The target is large ribosomal subunit protein uL18. The site approached by this nanobody spans a helix, several strands and the neighbouring loops, and is rich in arginine and lysine.

Target sequence: MLKKESRNELRKRKHARVRKKVFGTPERPRLCVFRSLKHIYAQIIDDTRGITLAAASTLSPEIRDRVGGKKNIEAARMVGQLIAEKAKERGITKVVFDRAGYKYHGRVAALADAAREGGLDF

Starting nanobody: QWQLVESGGGLVQAGGSLRLSCTASGFTFSDYDMGWYRQTAGNEREWVAFIFSDGDAKYADSVKGRFTISRDNAKNTVYLQMNSLKPEDTAVYYCATREVYGPSELSWGQGTPVTVSS

Predicted structure:
């Protein structure tokens, strides 16, 4: 009898095959996207110092009420818009995008598109 | 419960060599990028070397050519071979990790001190 892999193990194995390597610098920090079960997150990270320069998510006070607990395309766009706004406040205009093993599609793409529309170059 | 444990620090004369090790436990090591950072008193932590989960490496300009980062996934260990050490390499050296497929903030070990005397 063959042992069937869990859905999580299958997903990780599949994502490992398409991973991109990204390293953020002060001149082009890393814009990273992460999805949990309930929320979508964006972080801008300087890997040379190991610090987060800006962060936004569906939990952020600036958008939380408009998001209303949803994790859809519109929520992803709001997060993308917010991270771009926070980046501008901190003088950050250029980033390298890290989709963290997610496909560039759906919510990840919507977040990235909104961040570009908000002025981030990547 | 995951951990990063550094070892191999100590006192060495300028021109000498040390090899630092960092052993990881409690997670799937091959799903993580690893790095070495260092900190001197009164200063922010600075990047030294970084190794991606597939073994590709990057180095800070100040150590390029002198330091080599490597990983042994079978032993869940990352190494930093430090050659031609200089007094300005004196610092506490930290092992760090970030998840490839999740939140990308670095997680840190406790550090191993390195002193390079002239």

All structures and binding changes here come from computer prediction, not measurement. Residues are numbered sequentially along each chain, not by an antibody scheme. Each candidate is made from, and compared with, the incumbent, the best design so far, and replaces it only by coming out ahead.

What does D54N do in the binder's CDR2? It leaves predicted binding about the same. Asp54 forms a salt bridge with target Lys21, while neutral Asn54 finds no lasting partner. That bridge seems dispensable, perhaps because binder Asp56 also pairs with the lysine.

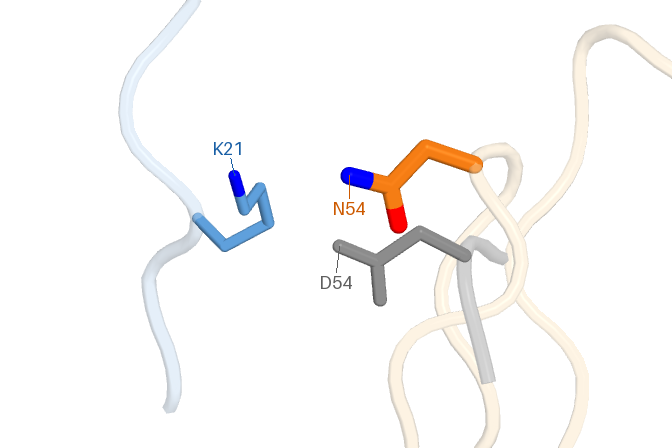
D54N beside target Lys21, with the old side chain gray, the new one orange and the target blue. In every panel, a dashed line is a polar contact in that particular model; only those that persist from model to model count as bonds in the text.

How does F52L, also in CDR2, fare? It is expected to hurt greatly. Phe52 rests against target Lys21 and Val22, whereas Leu52 meets Lys20 instead. Binder Asp56 loses its salt bridge, and binder Arg98 its hydrogen bond to the target backbone, suggesting that the ring helps seat its neighbours.

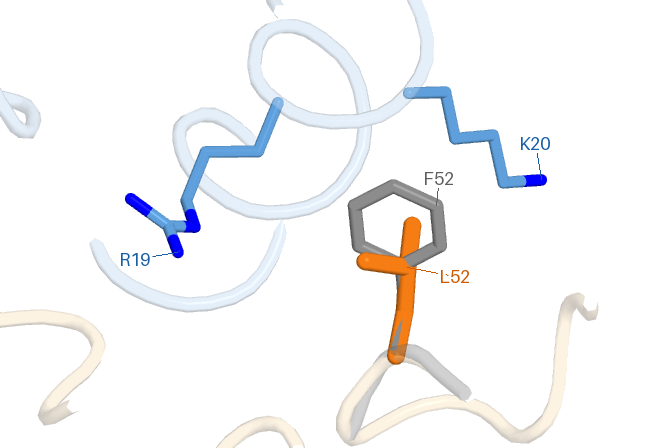
F52L with target Arg19 and Lys20, the old binder laid onto the new pose.

What follows from R98K in CDR3? The candidate comes out behind in the prediction. Arg98 forms a salt bridge with target Asp47 and a hydrogen bond to the backbone of Val22. Lys98 keeps the hydrogen bond but not the bridge, and the pose shifts. Arginine's broad, forked tip may be better at reaching both partners.

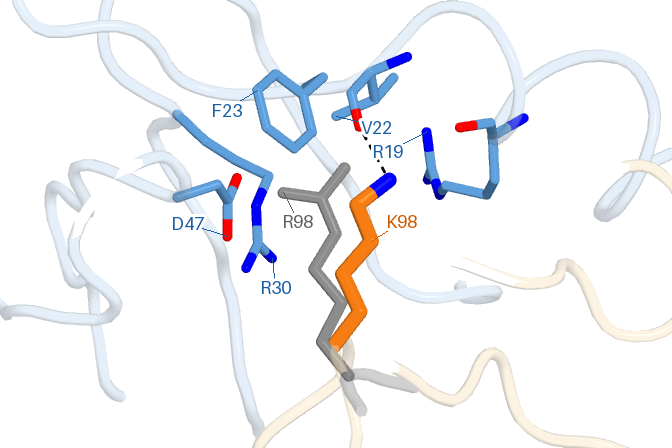
R98K among target Arg19, Val22, Phe23, Arg30 and Asp47.

What about F52W in CDR2? This mutation is expected to help, and it is carried forward. Phe52 touches target Lys21 and Val22; Trp52 keeps Lys21 and exchanges Val22 for Phe23. The larger ring plausibly spans the lysine's hydrocarbon stem and the target's aromatic ring.

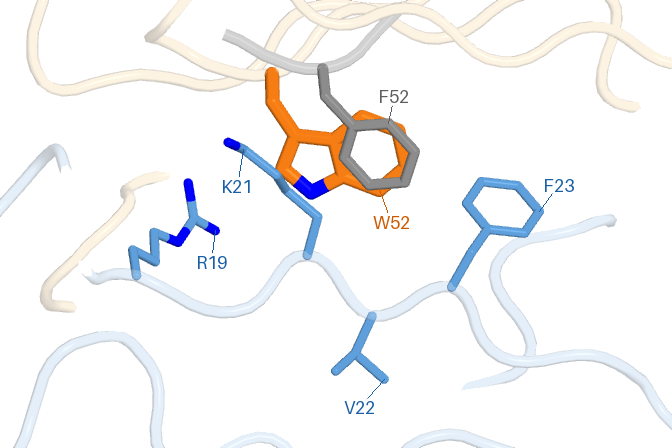
F52W with target Arg19, Lys21, Val22 and Phe23.

Where does K58Y, in the same loop, leave the design? It falls behind in the prediction. Lys58 and Tyr58 both lie against target Phe23, and the candidate even adds contacts elsewhere, so the contacts do not explain the loss.

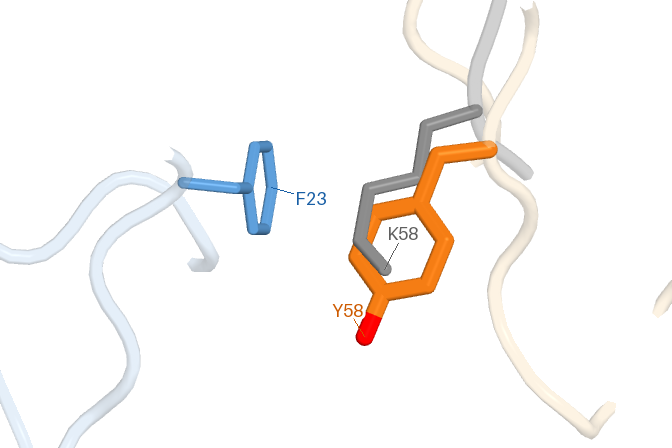
K58Y beside target Phe23.

What is the effect of E105T in CDR3? The prediction is essentially unchanged. In the incumbent, Glu105 only grazes target Gln43, Ile45 and Thr52. The shorter Thr105 hydrogen-bonds to Gln43, but such a bond may do little more than replace one to water.

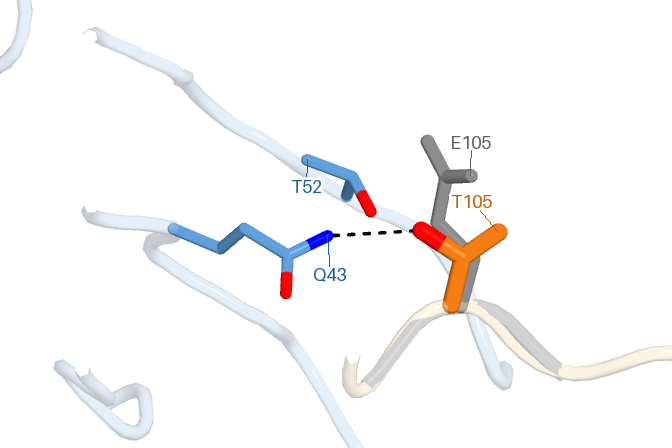
E105T with target Gln43 and Thr52.

How does the neighbouring mutation S104Q turn out? It comes out ahead in the prediction, giving a new incumbent. Ser104 hydrogen-bonds to target Arg30 and, through its backbone, to Gln43. Gln104 keeps both bonds and also settles against target Cys32 and Ile45, so its extra length probably fills space without sacrificing a polar tip.

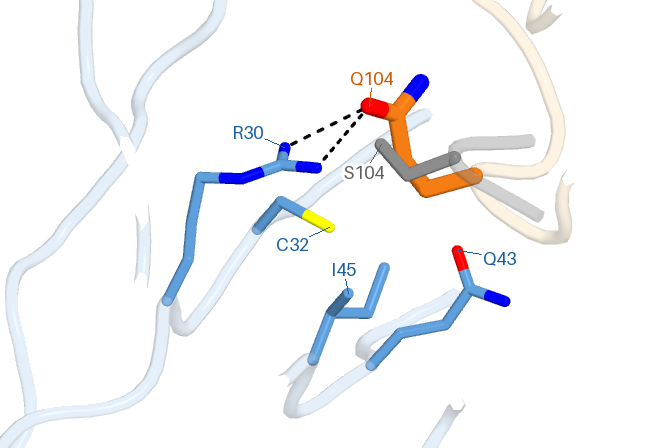
S104Q among target Arg30, Cys32, Gln43 and Ile45.

What happens with Q104L at that position? It is expected to hurt. Leu104 holds none of glutamine's contacts, and binder Trp52 comes away from target Phe23. Leucine's side chain cannot hydrogen-bond to target Arg30, which suggests that hydrophobic bulk alone does not anchor this position.

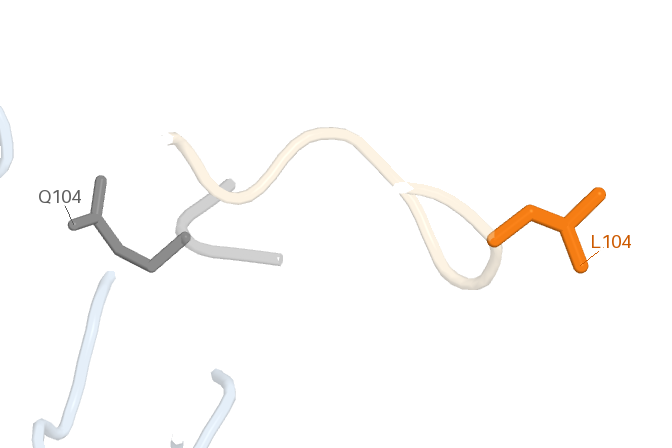
Q104L, with the old binder laid onto the new pose and no target residue near enough to draw.

And Y101Q, also in CDR3? This candidate is predicted to be about level with the incumbent, so Tyr101 stays. The tyrosine only brushes target Ala100 and Gly101. Gln101 touches target Lys12, Ala100 and Tyr102 and hydrogen-bonds to the Ala100 backbone, yet these added contacts bring no clear advantage.

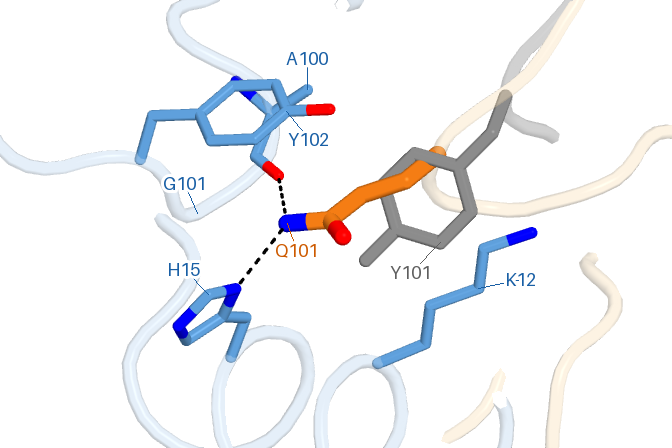
Y101Q with target Lys12, His15, Ala100, Gly101 and Tyr102.

What does the charge reversal D33R do in CDR1? It puts the design far behind in the prediction. Asp33 pairs with target Arg19. Arg33 instead sits near the like charge of target Arg30 and bridges to Asp47, which binder Arg98 gives up as the pose shifts. The added positive charge appears to upset the existing network of salt bridges.

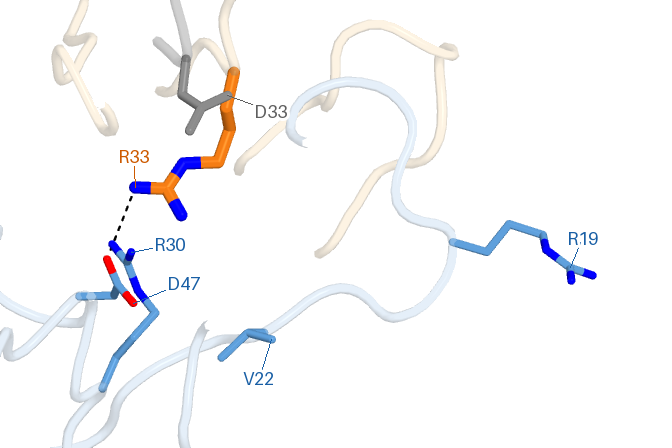
D33R among target Arg19, Val22, Arg30 and Asp47.

How does W52I fare in CDR2? It is expected to hurt badly. Trp52 lies on target Lys21 and Phe23, but Ile52 contacts Ala16 and Lys20. Binder Phe50 loses target Phe23, and both CDR2 aspartates lose their bridges to Lys21. A short, branched side chain seems unable to hold the loop in place as a flat ring does.

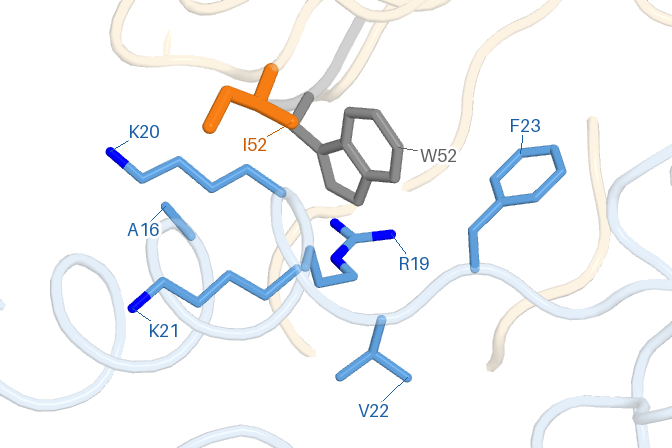
W52I with target Ala16 and Arg19 through Phe23.

What comes of combining S30T and Y32R in CDR1, D56S in CDR2 and Y101Q in CDR3? Together they are expected to help, and all four are carried forward. Binder positions 30 and 32 have no stable target contact before or after. Ser56 stays against target Lys21 but lacks aspartate's salt bridge. Where Tyr101 hardly reached the target, Gln101 hydrogen-bonds to target His15 and the Ala100 backbone and leans on Tyr102. However, Y101Q alone made no clear difference and the others were not tried singly, so the credit belongs to the set.

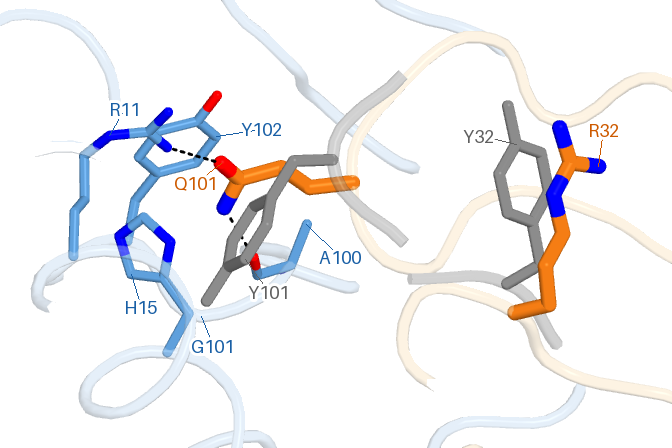
Y101Q and Y32R with target Arg11, His15, Ala100, Gly101 and Tyr102.

What about Q104K in CDR3? The prediction places it far behind. Lys104 keeps glutamine's packing against target Cys32 and Ile45, but replaces the hydrogen bond to Arg30 with a positive charge beside that arginine. Repulsion is the likely cost, and binder Gln101 also loses its bond to the target backbone.

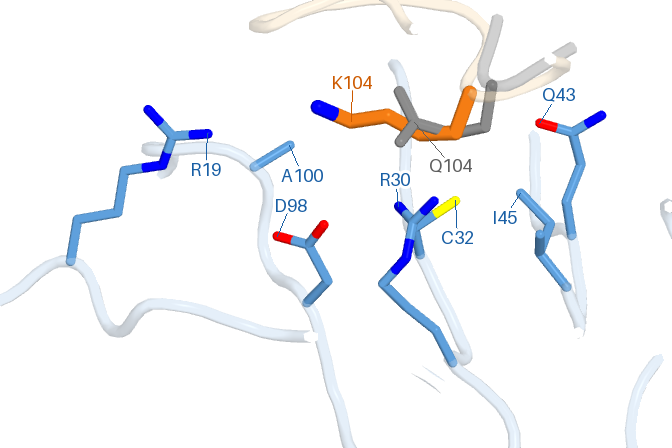
Q104K with nearby target residues, including Arg30, Cys32, Gln43 and Ile45.

What is the effect of E99P in CDR3? It is expected neither to help nor to hurt appreciably. Neither Glu99 nor Pro99 engages the target consistently, which may be why the rigid proline is tolerated. Binder Glu105 gains a hydrogen bond to target Thr52 without evident benefit.

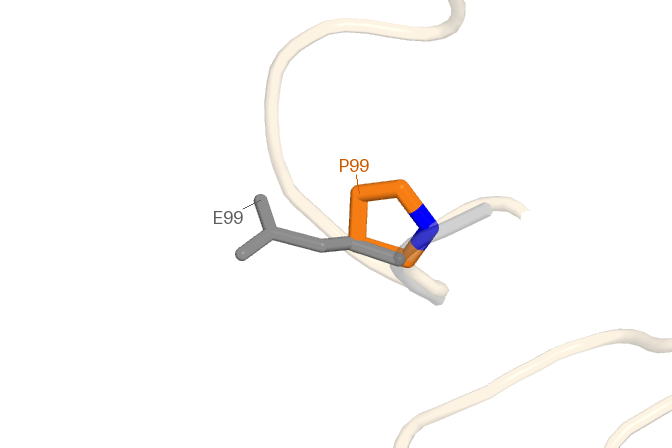
E99P, with no target residue near enough to draw.

How does W52F, restoring the starting CDR2 residue, turn out? It comes out behind in the prediction. The smaller ring keeps target Lys21 but trades Phe23 for Val22. This mirrors the earlier substitution, so the preference for tryptophan survives the mutations added since.

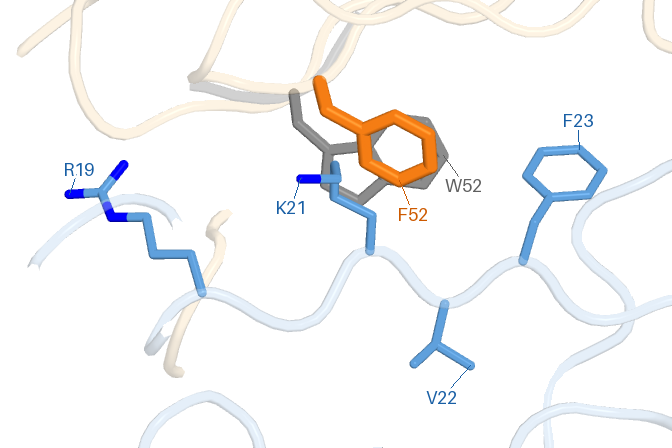
W52F beside target Arg19, Lys21, Val22 and Phe23.

What follows from D33G in CDR1? This mutation is expected to hurt. Glycine has no side chain to maintain the salt bridge with target Arg19, and binder Val100 also loses touch with that arginine. Since no positive charge is introduced this time, the aspartate itself probably contributes, although added loop flexibility could matter too.

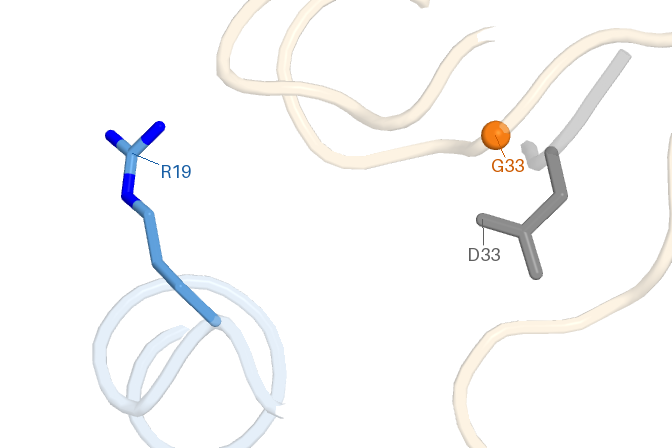
D33G beside target Arg19.

Where does W52K in CDR2 leave the design? It trails the incumbent in the prediction. Lys52 hydrogen-bonds to the backbone of target Arg19 but gives up tryptophan's packing against Lys21 and Phe23. Binder Asp33 and Asp54 lose their salt bridges as well. A flexible, charged chain appears a poor substitute for the ring.

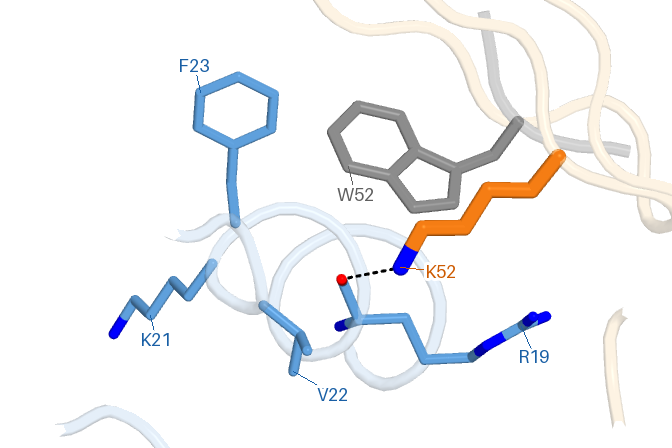
W52K with target Arg19, Lys21, Val22 and Phe23.

The best design overall carries S30T, Y32R, F52W, D56S, Y101Q and S104Q. It comes out far ahead of the start in the prediction, and its interface is modelled with confidence.

Final nanobody: QWQLVESGGGLVQAGGSLRLSCTASGFTFTDRDMGWYRQTAGNEREWVAFIWSDGSAKYADSVKGRFTISRDNAKNTVYLQMNSLKPEDTAVYYCATREVQGPQELSWGQGTPVTVSS

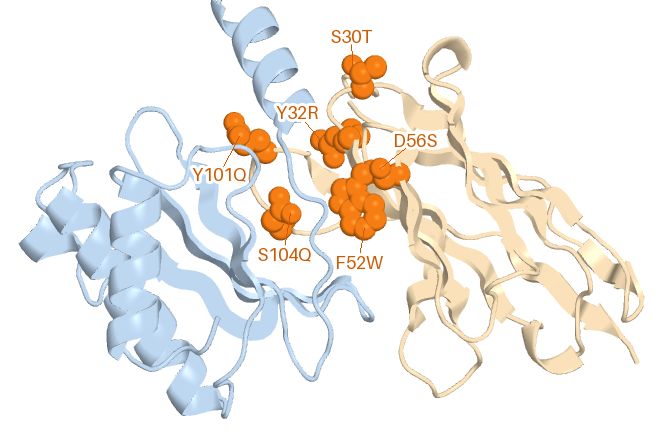
The final complex, with the target pale blue, the binder pale orange and side chains that differ from the start as orange spheres.

Against this target, the predictions favor a large aromatic at binder position 52, with tryptophan across target Lys21 and Phe23 the best of those tried. At 104 they favor glutamine, neutral and polar enough to bond to target Arg30 yet long enough to cover Cys32 and Ile45. They also favor keeping Asp33 opposite target Arg19, Arg98 opposite target Asp47, and lysine over tyrosine at 58. Binder Tyr37, Glu44, Trp47 and Phe50 add modelled contacts, but their importance is untested.

The changes to avoid, by these predictions, are non-aromatic residues at binder position 52, positive charge at 33 or 104, and loss of the polar group at either of those two. Positions 54, 99, 101 and 105 each tolerate the single substitution tried, and added contacts there do not by themselves promise better predicted binding.